Student: How does a binder grip a site made mostly of loops, where exposed backbone, methionines and aromatic rings lie among charged side chains? The target is a DUF192 domain-containing protein from Pseudomonadota.

Target sequence: MRKLFLPCLPLLLLAHVARAEPVALDLAVGMYRIRAEVAHTQASRMTGLMHRTEMAADSGMLFVFPQPQKYCMWMRNTLIPLSVAFVDDKGVIINIADMSPQSDDSHCAARAVRYALETNAGWFAARKLRAGARITGLDRAPAPD

Starting minibinder: DDDDDDAIVVSMEYMGVTVTLAVPDDDDIDEARRELEDEIVAELGLSEEERNDMGFGIMIALPDEDQ

Co-folded model of the target and the binder:
């Protein structure tokens, strides 16, 4: 005699991608402040800012990589124009790239970096920030996975 | 002091699959990205729609300095 056990509670989780509150940090880039969401897990780094239709003027995303490498990034499924600063393990900007929305063009760190900071396009240029500028507050980032 | 022999080792990881390729120089990075994506698509059996939805890409470019 088979009793069909009804395991089927409809998965209560179908309707959303909502996650725990994202980690955010207040960073200083030279003398300017930016509030960055932190992408420190593989899943959060792969999502990045995809599908966002806007971002506040002084907001960004800080990617925290598990090891210093020459990382390349591109803008697949990313709808807003961004700038990226590649940052070494001492918090120094190595290079900055401007990235067009929905482009598969690669933008690579010129040397090994531990972080990438994405901002609205032109955020660094408007503040005359360039390679050699220092970012502080990075020590509060969660450890990457 | 001649740096023109540096091969660049690039890799990509997606959904637990890591693929790696050596390329002659930086000018080949975009082609390398496409080849690494092709390998990931093949390994995971992704459809064209799934490939287009792979999301924000991060590729690691590692210098190959062992001679």
């Amino acid at each position: 005699m088979r009793k069909l056990f009804l395991p089927c509670l409809p998965l209560l989780l179908l309707a959303h991608v909502a996650r725990a509150e994202p980690v955010a940090l207040d960073l200083a880039v030279g003398m300017y402040r930016i509030r960055a969401e932190v992408a420190h897990t593989q899943a959060s780094r792969m999502t990045g800012l995809m599908h966002r239709t806007e971002m506040a003027a002084d907001s960004g995303m800080l990617f925290v990589f598990p090891q210093p490498q020459k990382y390349c990034m591109w803008m697949r499924n990313t709808l807003i124009p961004l700038s990226v600063a590649f940052v070494d393990d001492k918090g120094v900007i190595i290079n900055i790239a401007d990235m067009s929305p929905q482009s598969d063009d690669s933008h690579c760190a010129a040397r090994a970096v531990r972080y990438a900071l994405e901002t609205n396009a032109g955020w660094f240029a408007a503040r005359k920030l360039r390679a050699g500028a220092r970012i502080t507050g990075l020590d509060r980032a969660p450890a990457p996975d | 002091d001649d740096d023109d022999d540096d091969a660049i080792v690039v890799s990509m990881e997606y959904m637990g699959v890591t693929v790696t390729l050596a390329v002659p120089d930086d000018d080949d990075i975009d082609e390398a990205r496409r080849e690494l994506e092709d390998e990931i698509v093949a390994e995971l059996g992704l459809s064209e729609e799934e490939r287009n939805d792979m999301g924000f890409g991060i590729m690691i470019a590692l210098p190959d300095e062992d001679q």

Tutor: It has to satisfy polar groups while covering greasy ones. Every structure and outcome here is computed, and none rests on a binding measurement.

Student: Is Asp30Tyr/Arg33Met/Arg51Pro tolerated without loss of affinity?

Tutor: No, predicted affinity falls. The binder's Asp30 and Arg33 originally hydrogen-bond to the target's Ser106 and Asp104, and proline may disturb the second binder helix. The mutant has no reliable pose, so these causes are guesses.

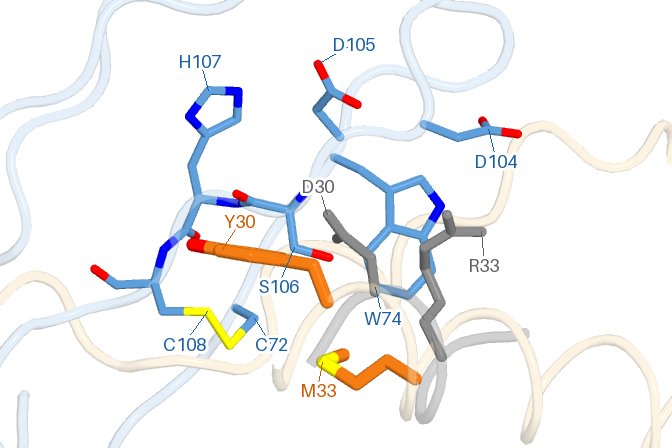
Arg33Met and Asp30Tyr, overlaid on the earlier pose near Trp74, Asp104 and Ser106, with old side chains gray, new ones orange and target residues blue. These views use one predicted model apiece and draw its polar contacts as dashes; the discussion ignores those that don't recur across predictions.

Student: Does Asp30Arg/Arg33Lys/Gly57Ala/Ile58Leu make it bind better?

Tutor: No, it is predicted to bind worse, and its placement is uncertain. The binder's Gly57 pairs backbones with the target's Trp74, where a methyl group might crowd, but any of the replacements could be responsible.

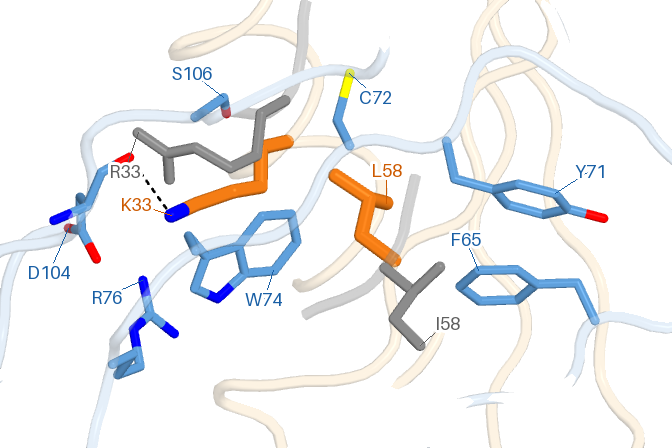
Arg33Lys and Ile58Leu with the target's Phe65, Trp74 and Asp104.

Student: What would you expect from Glu13Lys/Asp30Glu/Asn52Arg/Phe56Leu?

Tutor: Probably weaker binding. The starting binder's Phe56 nestles against the target's Met50, Phe63, Met73, Trp74 and Glu118. Leucine may fill that space poorly, though no dependable pose shows it.

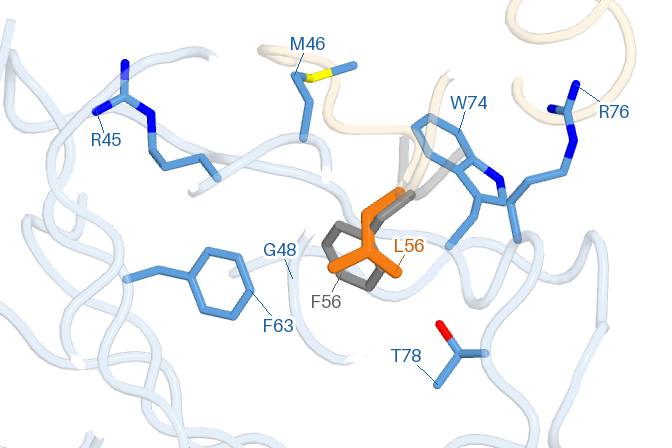
Phe56Leu with the target's Met46, Phe63 and Trp74.

Student: Does the Asp53Phe/Leu62Ile mutant hold on more tightly?

Tutor: Seemingly not; its predicted grip stays similar, though its pose is doubtful. The binder's Asp53 only grazes the target's Asn77, and Leu62 rests on the target's Gln69, so perhaps little is at stake.

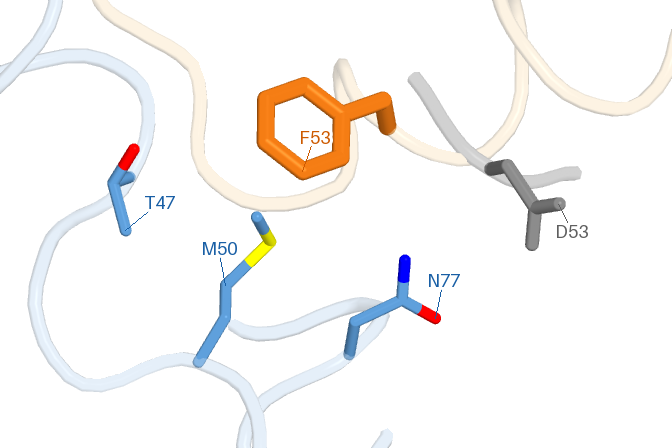
Asp53Phe with the target's Thr47, Met50 and Asn77.

Student: Does Arg33Thr/Asn52Tyr favour or disfavour binding?

Tutor: It disfavours binding in the prediction. Threonine may be too short to reach the target's Trp74 and Asp104 as the binder's Arg33 does. The new contacts cannot be established.

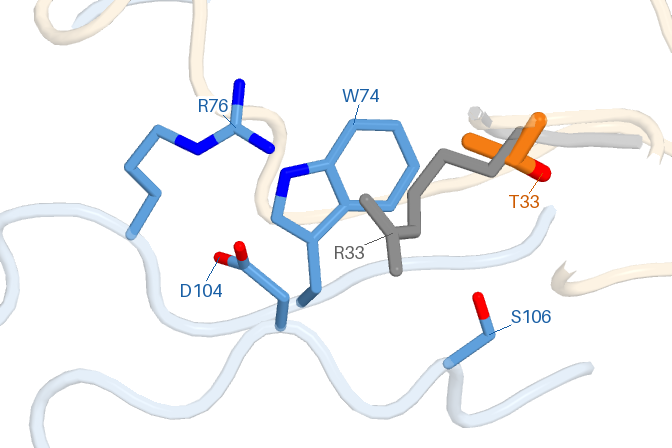
Arg33Thr, overlaid on the earlier pose near the target's Trp74 and Asp104.

Student: Is Met59Asp/Ala61Met/Leu62Pro tolerated?

Tutor: No, computed affinity drops, with no trustworthy pose. Aspartate puts charge where the binder's Met59 covers the target's Cys72 and Trp74, and proline removes a backbone NH from a strand. Either could hurt.

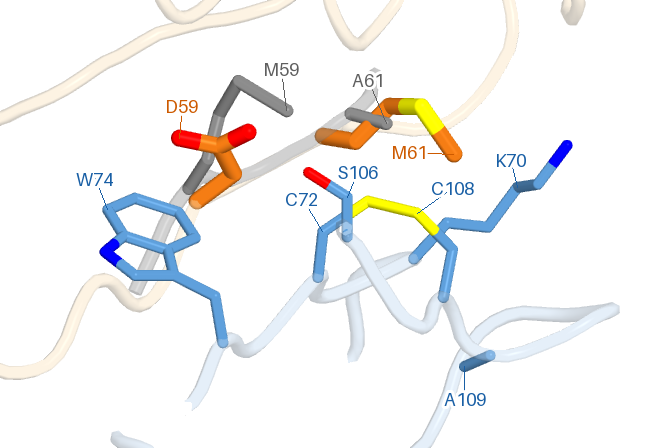
Met59Asp and Ala61Met, overlaid on the earlier pose near the target's Lys70, Cys72 and Trp74.

Student: Does Phe56Gln/Ile58Gly/Ile60Met/Ala61His improve binding?

Tutor: Yes, predicted binding goes up, making this the best design so far. The binder's Gln56 trades phenylalanine's packing for hydrogen bonds to the target's Glu118 and the backbones of Leu49 and Trp74. Gly58 gives up contact with the target's Arg45 and Phe65 but pairs with its Cys72 backbone.

The strand seems to slip by one residue. The binder's Met60 takes over Met59's hold on the target's Cys72 and Trp74, while His61 inherits Ile60's place against the target's Gln69 and Tyr71. The replacements may work as a set.

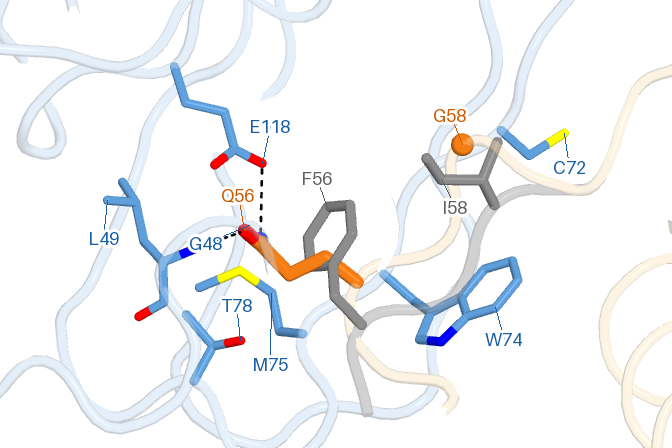
Phe56Gln and Ile58Gly with the target's Leu49, Cys72, Trp74 and Glu118.

Student: Building on that, what should Met15Gln/Arg33Lys/Met54Phe do?

Tutor: Probably strengthen binding, so all three are carried forward. The binder's Phe54 adds packing against the target's Met46 and a backbone hydrogen bond to Trp74, while neighbouring Gly55 now pairs with the target's Arg76. Lys33 loses arginine's salt bridge to the target's Asp104 but keeps its hydrogen bonds, and Gln15 keeps the backbone bond to the target's Gln42. The better-anchored loop is a plausible cause.

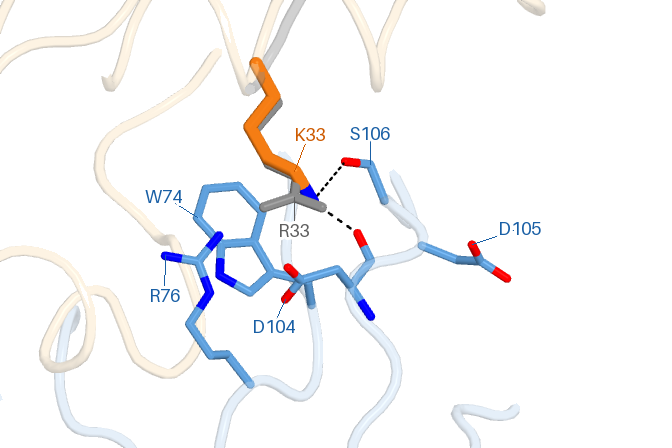
Arg33Lys with the target's Trp74, Asp104 and Ser106.

Student: Does Met60Ile/Pro63Glu hold the target more tightly?

Tutor: Seemingly not; its modelled grip loosens greatly. The binder's Ile60 merely brushes the target's Lys70 and Tyr71, losing methionine's backbone pairing with Cys72 and packing on Cys72 and Trp74. A side chain branched near the backbone may not fit this shifted strand. Glu63 makes no lasting contact, where proline made little.

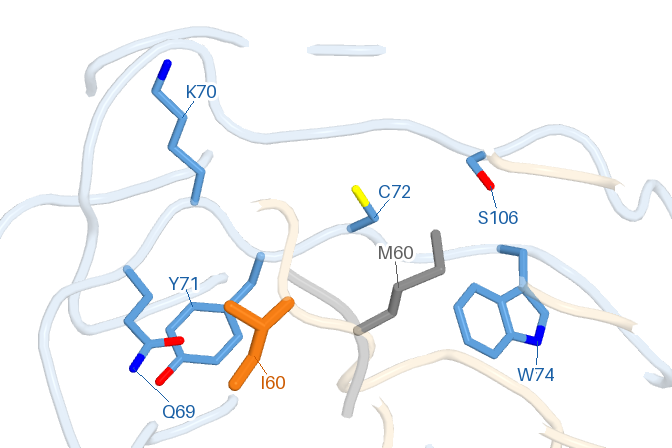
Met60Ile with the target's Lys70, Tyr71, Cys72 and Trp74.

Student: Comment on how Gln15Glu/Arg51Glu/Asp64Asn affects binding.

Tutor: It strongly disfavours predicted binding and leaves the pose unresolved. The binder's Gln15 and Arg51 use their backbones to bond to the target's Gln42 and Arg76, so the contacts don't explain the loss. Extra negative charge on an acidic binder might.

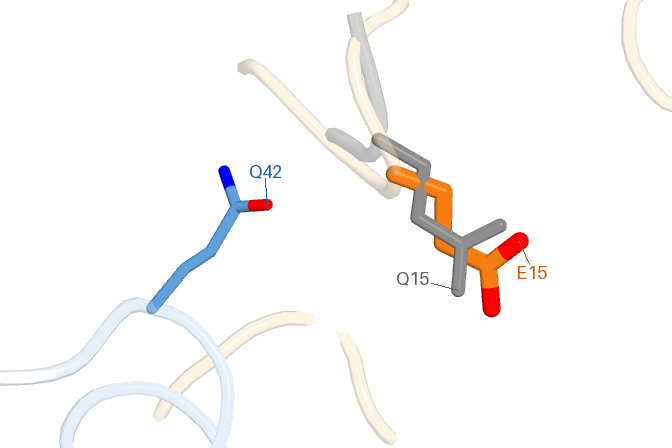
Gln15Glu, overlaid on the earlier pose beside the target's Gln42.

Student: Does affinity survive Phe54Met/Gln56Met/His61Thr?

Tutor: No, predicted affinity falls sharply, and no convincing pose emerges. Methionine cannot reproduce the side-chain hydrogen bonds of the binder's Gln56, and the rings facing the target's Met46 and Tyr71 go too.

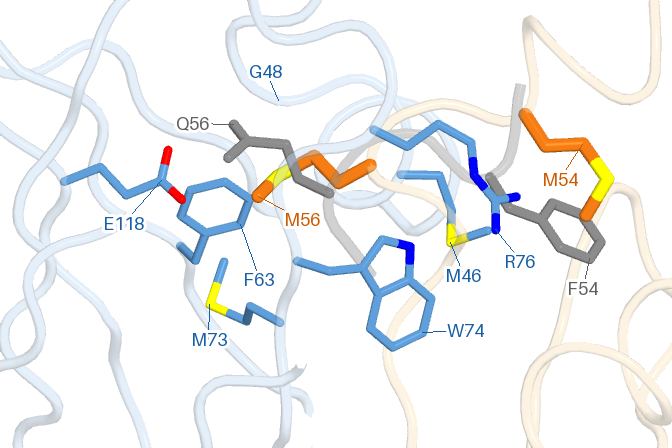
Gln56Met and Phe54Met with the target's Met46, Trp74 and Glu118.

Student: Does Gln15Met/Asn52Asp/Gln56Ile/Met60Ile bind better?

Tutor: No, much worse by prediction, with an uncertain pose. It removes both the binder's amide facing the target's Glu118 and its methionine on Cys72, so blame cannot be apportioned.

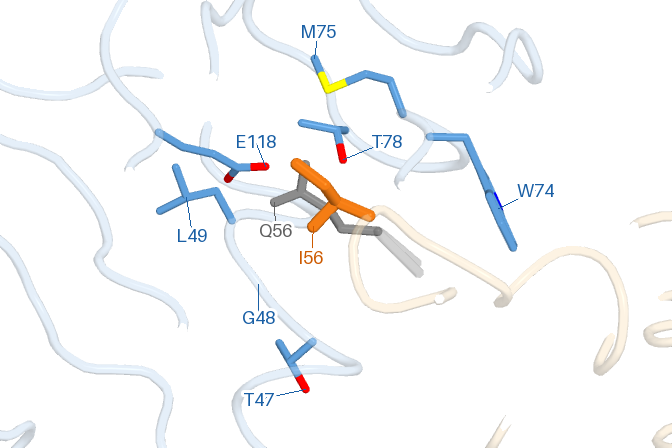
Gln56Ile with the target's Leu49, Trp74 and Glu118.

Student: What do you expect Lys33Arg/Gly55Ala/Leu62Ile to do?

Tutor: Probably weaken binding considerably. The binder's Ala55 touches the target's Met50 but loses glycine's backbone pairing with Arg76. Ile62 loses contact with the target's Cys108, and Arg33 gains packing on the target's Asp104 but drops the Ser106 hydrogen bond. Since arginine serves in an earlier improved design, the other two look more suspect.

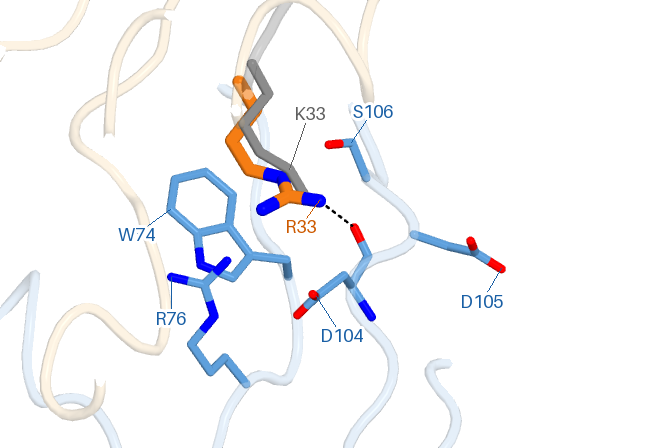
Lys33Arg with the target's Trp74, Asp104 and Ser106.

Student: Is the grip tighter with Asn52Asp/Met60Ile?

Tutor: Seemingly not; it is far looser in the model. The binder's Asp52 keeps the backbone bond to the target's Asn77, but Ile60 again leaves Cys72 and Trp74, and the binder's Leu62 no longer pairs with the target's Lys70. That repetition implicates position 60, without isolating it.

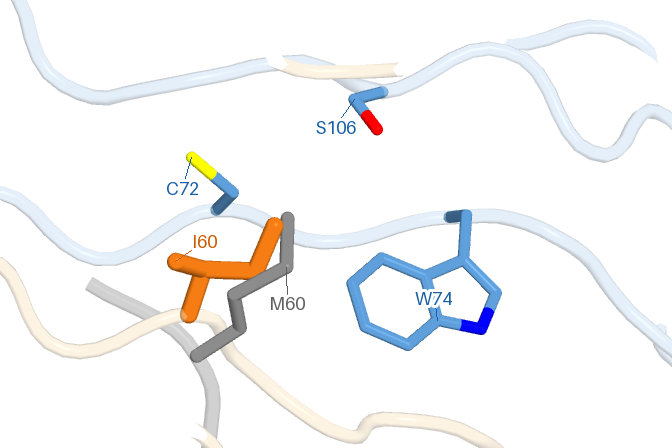
Met60Ile with the target's Cys72, Trp74 and Ser106.

Student: Is Asp53Asn/Pro63Met favourable or unfavourable?

Tutor: It strongly favours predicted binding and becomes the best design so far. The contacts don't explain why. The binder's Asn53, like the aspartate, only skims the target's Met46 and Met50, now with Thr47 too, and Met63 has no persistent partner. Shedding a charge or freeing the backbone might help.

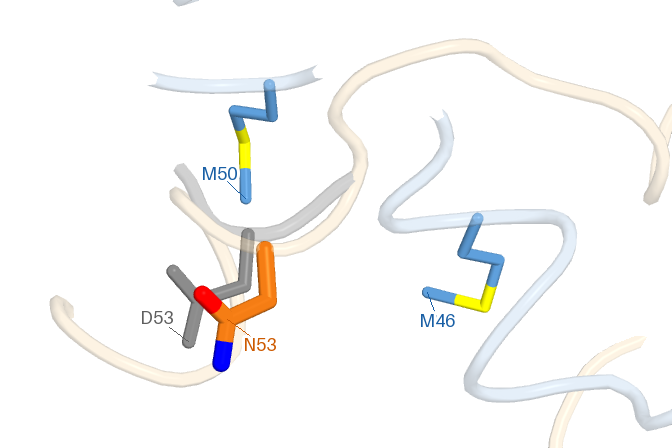
Asp53Asn with the target's Met46 and Met50.

Student: Is Glu13Pro/Glu37Asp/Asp64Met tolerated on top of that?

Tutor: No, much of the predicted affinity is lost, and the pose is unreliable. Shortening the binder's Glu37 may break its salt bridge to the target's Arg76, Met64 cannot keep aspartate's bridge to the target's Lys70, and proline may distort the strand beside the target's Gln42.

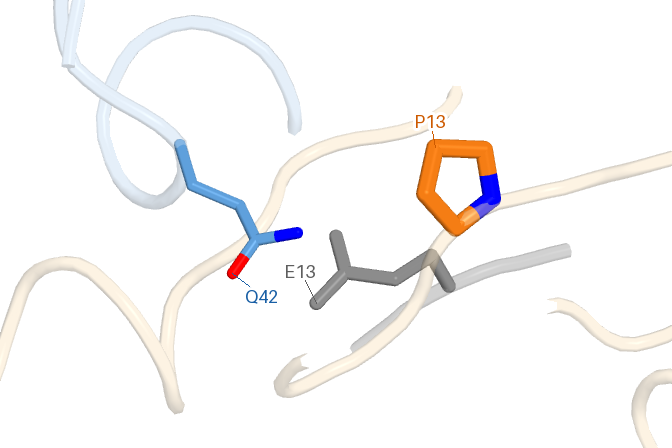
Glu13Pro, overlaid on the earlier pose beside the target's Gln42.

Student: Which design comes out best overall?

Tutor: The one combining Phe56Gln/Ile58Gly/Ile60Met/Ala61His, Met15Gln/Arg33Lys/Met54Phe and Asp53Asn/Pro63Met. It is predicted to bind far better than the start, with a confidently modelled interface.

Its sequence: DDDDDDAIVVSMEYQGVTVTLAVPDDDDIDEAKRELEDEIVAELGLSEEERNNFGQGGMMHLMDEDQ

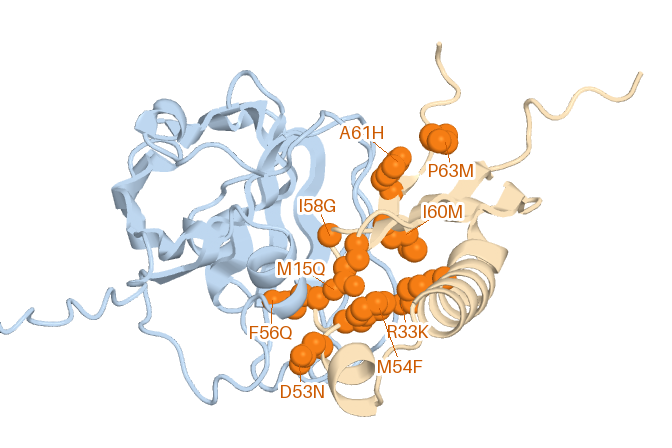
The whole final complex, with the target pale blue, the binder pale orange and side chains that differ from the start as orange spheres.

Student: So what does this target want?

Tutor: The predictions favour binder residues 54 to 62 running along the target's backbone at Met46, Lys70, Cys72, Trp74 and Arg76. That stretch does best with an aromatic ring at 54, glycines at 55 and 58, a hydrogen-bonding amide at 56, methionines at 59 and 60, histidine at 61 and leucine at 62.

Around it, the binder's Asp30 and Lys33 hydrogen-bond to the target's Ser106, while acids at 37 and 64 meet the target's Arg76 and Lys70. Neutral Asn53 and Met63 are favoured together, for unclear reasons.

Once the strand has shifted, the predictions argue against isoleucine at 60, a greasy replacement for Gln56, enlarging Gly55 or disturbing those salt bridges. Because the replacements come in groups, each single-position preference remains an inference.